# Binding a strand and its flanks on peptidoglycan-associated lipoprotein

This site on peptidoglycan-associated lipoprotein posed a problem of mixed chemistry. Along a strand and its approach, glycines left backbone exposed and offered no side chains to grip. Further on lay a valine and a tyrosine, flanked by a charged loop and a largely polar helix face. An 86-residue minibinder had to meet all of these surfaces with the side chains of two helices.

Target sequence: MNKFVKSLLVAGSVAALAACSSSNNDAAGNGAAQTFGGYSVADLQQRYNTVYFGFDKYDITGEYVQILDAHAAYLNATPAAKVLVEGNTDERGTPEYNIALGQRRADAVKGYLAGKGVDAGKLGTVSYGEEKPAVLGHDEAAYSKNRRAVLAY

Starting binder sequence: GIEHLEEIAEEFLRRETEEYRRERAAAGGGDDEEDDEEFRERNLRILRSQARNFREQNPDVDPEDIRQFLERMTREVDEFLRRLRQ

Co-folded model of the target and the binder:
């Protein structure tokens, strides 16, 4: 068994940072958290940072448009921010096949962000293939959670 | 140049080594050469794939720069594991 995959399940703690109320940009509230697409930076980086894919697919479905637009807005507004997009697969297939599939998933997300104006120098990609599962298991419940690309800040 | 590839790879490796150190500590800190070799092989496979993808997207890059990059990354992984065993 790959011991590295067991440690990937250290759950993030995160109580929901509540969705910001609309309209906060009208108040000159000192110290008010900046939001992008209705998400705080902490939520984007820790909670809404994952795109999931169908089996053997790397297309971005429409349900991820809102969070990816928010990430693009954050990256465009924040000169020092960079993101590493981490592509992942479930265990089915060879390691070499899955490295390539994970790369296509990461590249799809990078391509989306670049299409929204994010500078290529802010965007990196890496593929873990099947080597870093989010959920251990050999069924669709586990596989569906492993077919993913993660935006890592 | 390959500066962007170097930035990505160094950040990747920083995260991987920090995570692995925590995993070893959480598992009781025991020496496990099998796990270290799996870590090494996994990360080198990822780095080679990352370099290949970079070359495909940047065809003007000197292949020798890529080769030297991979040698440097290999030394960094090996040094990390050597120090972890001390």

All structures were modeled, so every effect on binding is a prediction rather than a measurement. Each candidate was made from, and compared with, the best design up to that point, called the template.

## The strand face and its surroundings

Following I8L, the target was predicted to be bound far more weakly than by the template. Ile8, in the binder's first helix, had rested against target Gly124, whereas the leucine variant could not be placed reliably. Leucine is as large as isoleucine but branches farther from the backbone, so shape may have mattered against this flat surface.

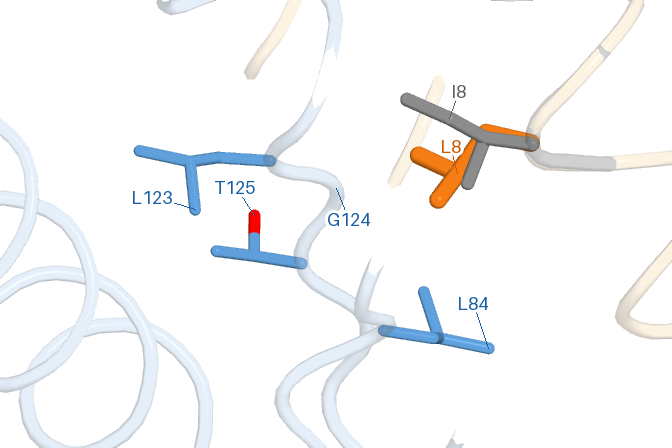
I8L is laid onto the earlier pose near target Leu123, Gly124 and Thr125, with the old side chain gray, the new one orange and target residues blue. Throughout, dashed lines are the polar contacts of just the one model drawn; the text counts only contacts that most of the models share.

The F39I candidate fell far short of the template in predicted binding. Phe39, in the binder's second helix, had made no lasting contact with the target, yet replacing it left the binding mode uncertain. The contacts did not explain this, although the ring may have supported the binder's own fold.

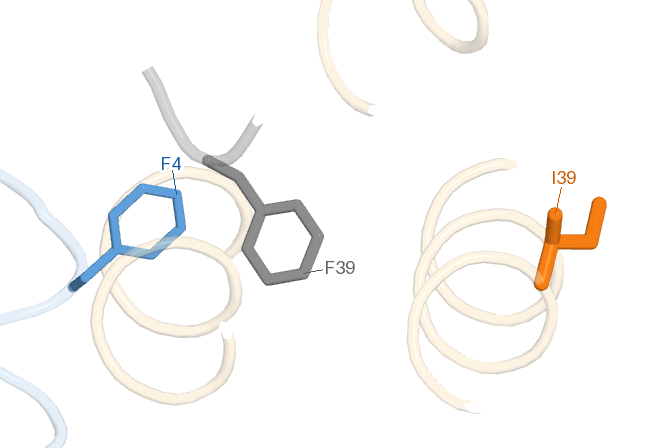
F39I is overlaid on the earlier pose, with the target's Phe4 drawn.

Modeled binding after H4V/R15S/F39V/N53T deteriorated sharply. Binder His4 had touched target Gly121 and hydrogen-bonded to the backbone of Ala120 and Leu123, while binder Arg15 had bonded to the backbone of target Ala152 and Tyr153. Binder Asn53 had leaned on target Gln103, and Phe39 had no regular partner. No dependable complex emerged. The shorter side chains may have failed to reach the backbone, but no single edit could be blamed.

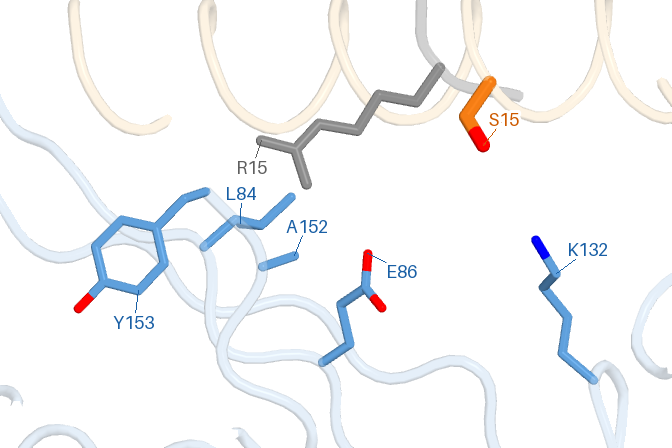
R15S is superimposed on the earlier pose near target Glu86, Ala152 and Tyr153.

By the model's reckoning, the I8S variant was a much weaker binder than the template. With serine in place of the isoleucine that covered target Gly124, the binder found no settled position. Since both a small polar residue and leucine had fared badly, a reasonable inference was that this position favored branching at the beta carbon, next to the backbone.

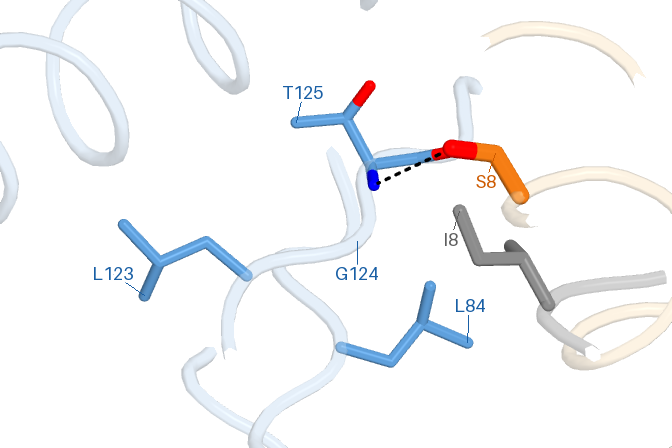
I8S is shown with target Leu84, Leu123, Gly124 and Thr125.

With N53H, the target was expected to be bound better than by the template. Asn53 in the second helix had only rested against target Gln103. Histidine kept that contact and added hydrogen bonds to Gln103 and Asp107 on the target's helix, probably because its ring carries donor and acceptor atoms farther out. Elsewhere, binder His4 lost its bond to target Ala120, and binder Arg15 its packing against Ala152. This candidate became the template.

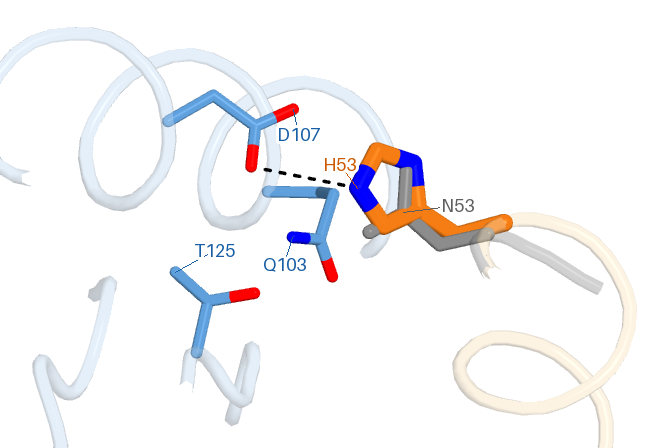
N53H appears beside target Gln103, Asp107 and Thr125.

The Q50Y candidate underperformed the new template by a wide margin in the predictions. Gln50, in the second helix, had hydrogen-bonded to the backbone of target Thr125 and lain against Val126. The tyrosine variant had no convincing placement. A slender, flexible amide plausibly suited the exposed strand better than a rigid ring.

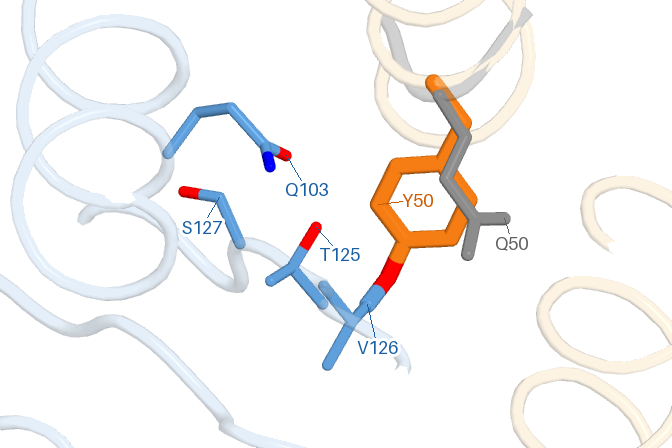
Q50Y is drawn with target Gln103, Thr125, Val126 and Ser127.

## The charged loop and the edges of the site

Predicted binding after R15L/E19A/E23D/E34L dropped steeply. In the template, binder Arg15 had formed a salt bridge with target Glu86, and binder Glu19 another with Lys132, while binder Glu23 and Glu34 had no consistent partners. The candidate could not be positioned with confidence. Removing the paired charges was a likely cause, though the edits were not tested separately.

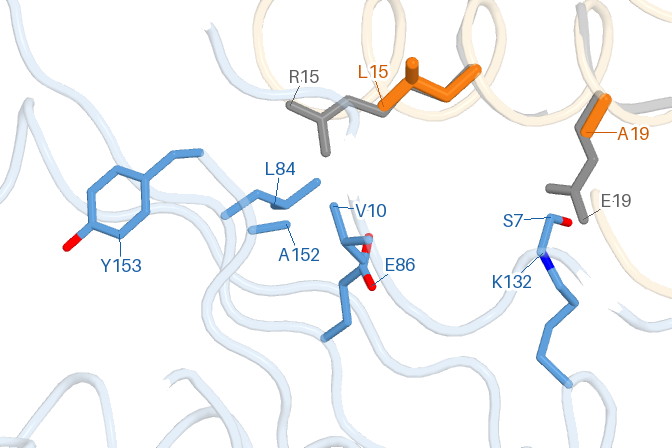
R15L and E19A are laid onto the earlier pose, with target Glu86, Lys132, Ala152 and Tyr153 among the residues drawn.

The model rated R42Q a far weaker binder than the template. Arg42, in the second helix, had lain against Glu131 in the target's loop, and glutamine gave no well-defined complex. Although the old contact was not a salt bridge, arginine's length and positive charge may both have helped beside that acidic residue.

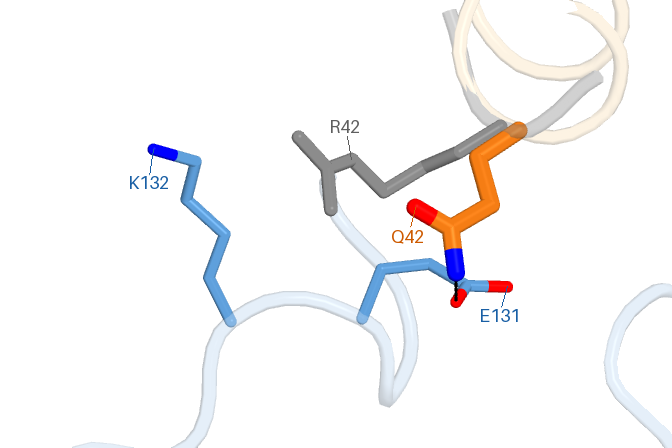
R42Q is shown next to target Glu131 and Lys132.

Following H4Y/F12Y/E16K/E19S, much poorer binding was predicted than for the template. Binder His4 had engaged target Gly121 and the Leu123 backbone, and binder Phe12 had covered Val126 and Tyr128. Binder Glu16 had hydrogen-bonded to Tyr128 and, like Glu19, paired with target Lys132. No trustworthy arrangement remained. Replacing those acids with lysine and serine could have turned attraction to Lys132 into repulsion, but the new tyrosines might also have contributed.

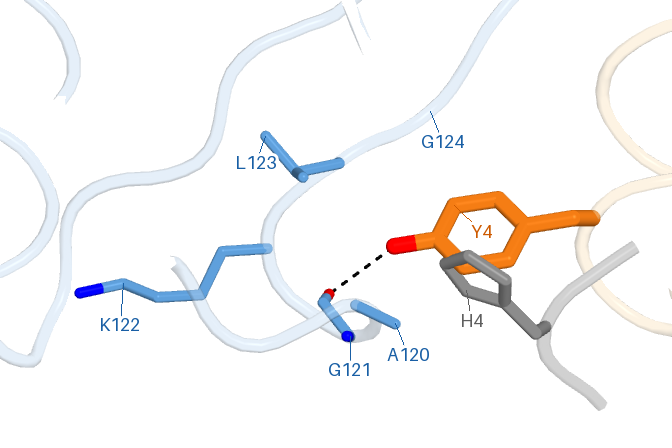
H4Y is shown along the target stretch from Ala120 to Gly124.

The H53G candidate ranked far below the template in computed binding. Glycine removed the side chain that had bonded to target Gln103 and Asp107, and the binder's position became uncertain. Glycine also tends to loosen helices, so the cost may have included some stability of the second helix.

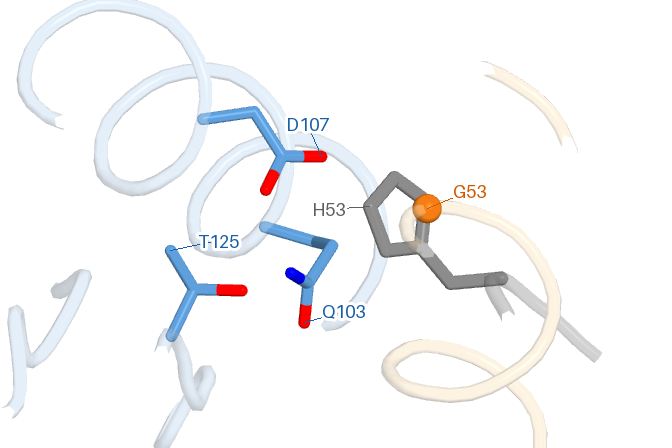
H53G is pictured with target Gln103, Asp107 and Thr125.

Modeled binding after E19S/E23V/E34L/H53Y worsened greatly. The edits removed the acid that paired with target Lys132 and the histidine that bonded to Gln103 and Asp107, along with binder Glu23 and Glu34, which lacked steady contacts. No reliable complex was found. Tyrosine probably could not reproduce histidine's bonding geometry, but its effect could not be separated from the rest.

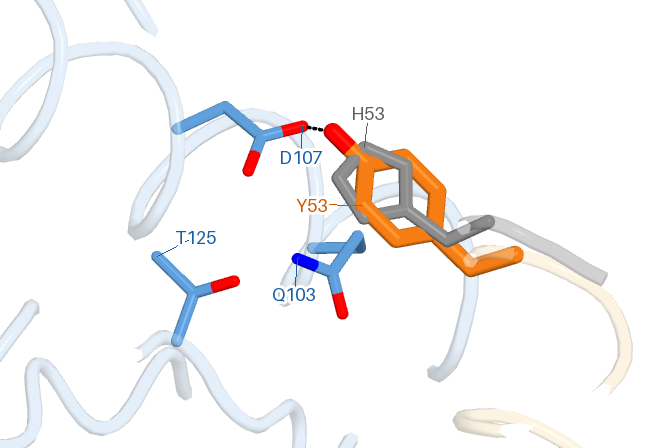
H53Y is drawn near target Gln103, Asp107 and Thr125.

By the model's estimate, R42D bound much more weakly than the template. A short acid replaced the arginine that had rested on target Glu131, leaving no clear binding mode. Repulsion was plausible, but neutral glutamine had also fared badly, so the loss of arginine's reach or charge was the simpler explanation.

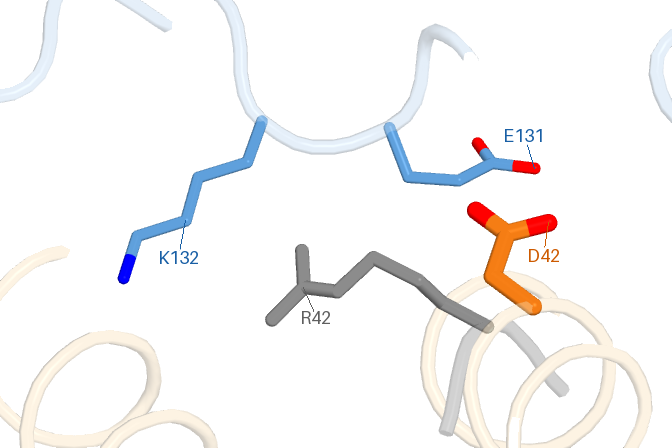
R42D appears with target Glu131 and Lys132.

After R45A, the target was expected to be held far less well than by the template. Arg45, a helical turn from binder Arg42, had touched target Ile99 and formed a salt bridge with Glu131. The alanine variant could not be placed securely. Arginine seemed to suit this junction because it offers both a hydrocarbon stem for packing and a charged tip.

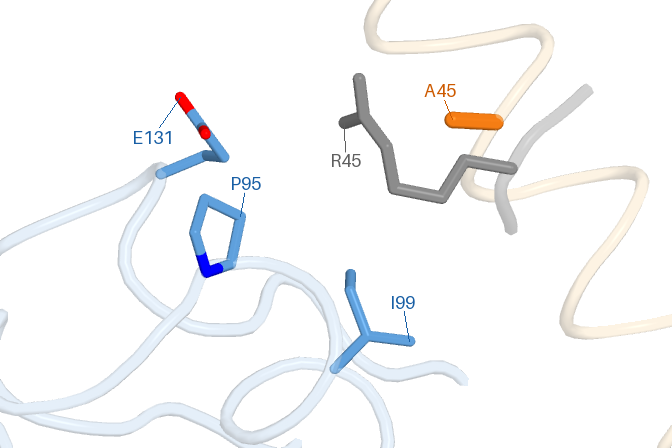
R45A is shown among target Pro95, Ile99 and Glu131.

## The periphery and the patch at target Val126 and Tyr128

The A27Y candidate roughly matched the template in predicted binding. Neither alanine nor tyrosine at this first-helix position made a persistent target contact. The binder shifted, and its Arg15 gained packing against target Ala152 and a hydrogen bond to the Tyr153 backbone, with no clear net benefit. The edit was not carried forward.

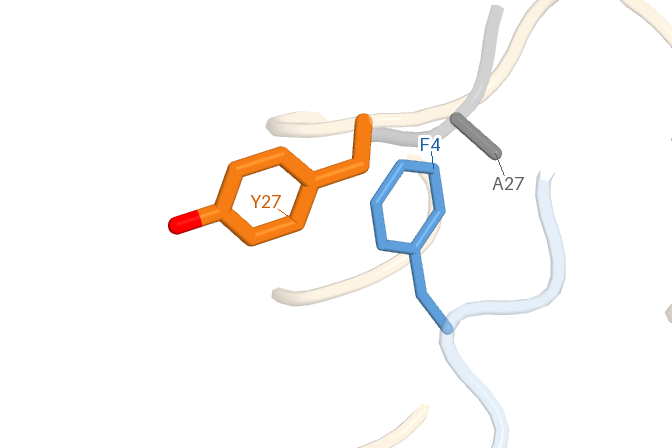
A27Y is pictured with the target's Phe4.

Computed binding after Q50W deteriorated. Where glutamine had bonded to the backbone of target Thr125, tryptophan bonded to that of Ser127 and lay across Val126 and Tyr128. The binder moved, bringing its Ile8 from target Gly124 to Leu84 and its Ile46 against Glu131. Binder Glu7 lost its salt bridge to target Lys82, and binder Phe12 left Val126. The large ring apparently gained local contacts at the expense of the wider fit.

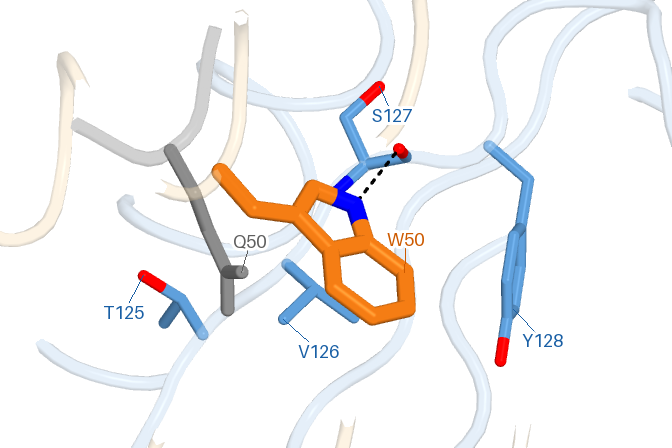
Q50W is shown against target Thr125, Val126, Ser127 and Tyr128.

The model judged I46W a far weaker binder than the template. Ile46, in the second helix, had sat against target Tyr128, and with tryptophan no credible placement emerged. Binder Phe12 and Glu16 also gathered around that tyrosine, so there may have been too little room for an indole.

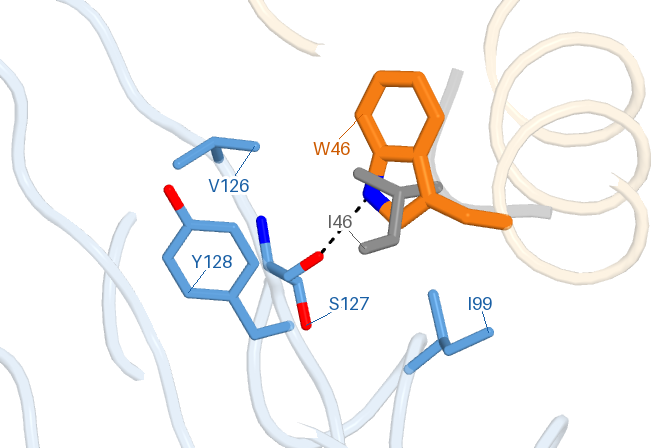
I46W is drawn with target Ile99, Val126, Ser127 and Tyr128.

Following F12M, the target was predicted to be bound better than by the template. Phe12, in the first helix, had contacted target Val126 and Tyr128, while methionine kept only Tyr128. Binder Glu16 also lost its hydrogen bond and packing with that tyrosine. The contacts therefore did not explain the gain, though a flexible nonpolar chain may have fitted more easily than a ring. F12M joined N53H in the template.

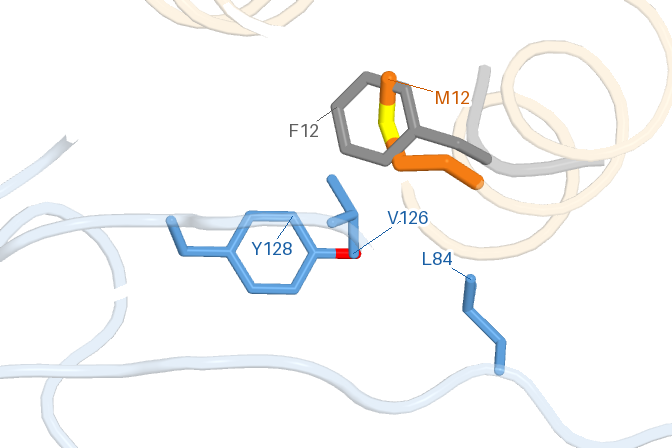
F12M appears beside target Leu84, Val126 and Tyr128.

## The target's glycine patch and Lys132

The H4F/I8T/E19D/E38K candidate outperformed the template in predicted binding. At binder position 4, phenylalanine gave up histidine's hydrogen bond to the target Leu123 backbone and covered Gly124 as well as Gly121. Glycines allow a flat ring to lie close to the main chain, which may have favored this exchange. Binder Thr8 stayed on Gly124, consistent with a preference for beta branching.

Binder Asp19 preserved the salt bridge to target Lys132, binder Lys38 had no more steady contact than the glutamate before it, and binder Glu16 regained its packing against Tyr128. All four edits entered the template, and none could be credited alone.

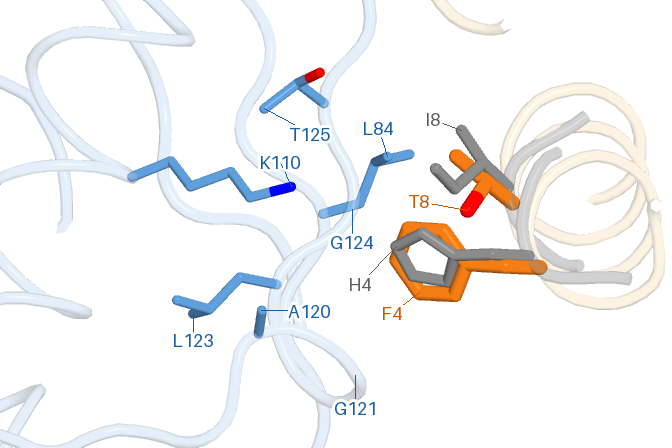
H4F and I8T are shown with target residues including Gly121, Leu123 and Gly124.

Modeled binding after F4L/E16H/I46L/R52H declined sharply. Binder Leu4 only grazed target Lys110 and the glycine patch that phenylalanine had covered. Binder His16 still touched target Tyr128 and Lys132 but lacked the salt bridge. Binder Leu46 kept Tyr128 and added Ile99, while position 52 remained without a stable contact. Binder Arg15 gained a salt bridge to target Glu86, and Arg45 a contact with Ile99. The losses at positions 4 and 16 plausibly outweighed these gains, although neither was isolated, and the template was kept.

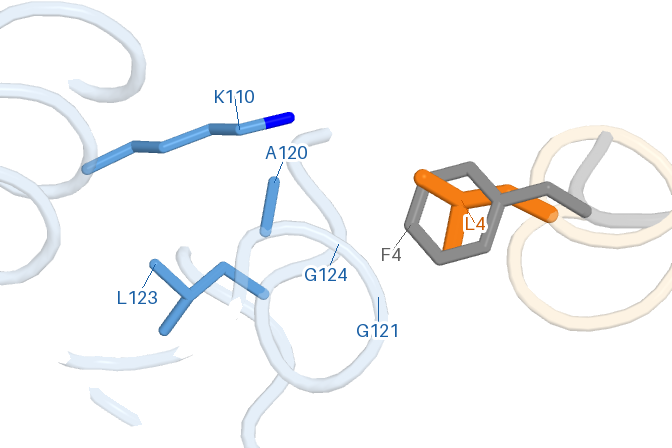
F4L is drawn with target Lys110, Ala120, Gly121, Leu123 and Gly124.

## The interface as a whole

The best design carried H4F/I8T/F12M/E19D/E38K/N53H. It was predicted to bind far better than the starting design, and its interface was modeled with confidence.

Final binder sequence: GIEFLEETAEEMLRRETEDYRRERAAAGGGDDEEDDEKFRERNLRILRSQARHFREQNPDVDPEDIRQFLERMTREVDEFLRRLRQ

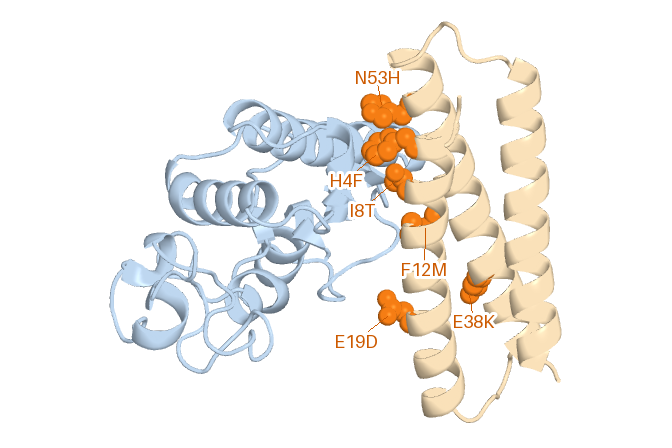
The whole final complex is shown with the target pale blue, the binder pale orange and the side chains that differ from the start as orange spheres.

On the binder's first helix, the predictions favored a close fit to the target's flat strand. That meant a beta-branched residue at position 8 over Gly124, methionine at 12, which reached both Val126 and Tyr128 in the final model, and, on the evidence of combined edits only, phenylalanine at 4 over the glycines. Acids at 16 and 19 paired with target Lys132, binder Glu7 paired with Lys82, and binder Arg15 met Ala152 and the Tyr153 backbone.

On the second helix, the predictions favored arginines at 42 and 45 beside target Glu131, a moderately sized aliphatic residue at 46 against Tyr128, and glutamine at 50 against Val126. Binder Ser49 rested on target Ile99, and histidine at 53 supplied the hydrogen bonds to Gln103 and Asp107.

The changes to avoid, by these predictions, were large aromatic rings at binder positions 46 and 50, leucine or serine at 8, glycine at 53, and removal of the charges facing the target's loop. Binder Phe39 also appeared worth keeping, even without a steady contact with the target.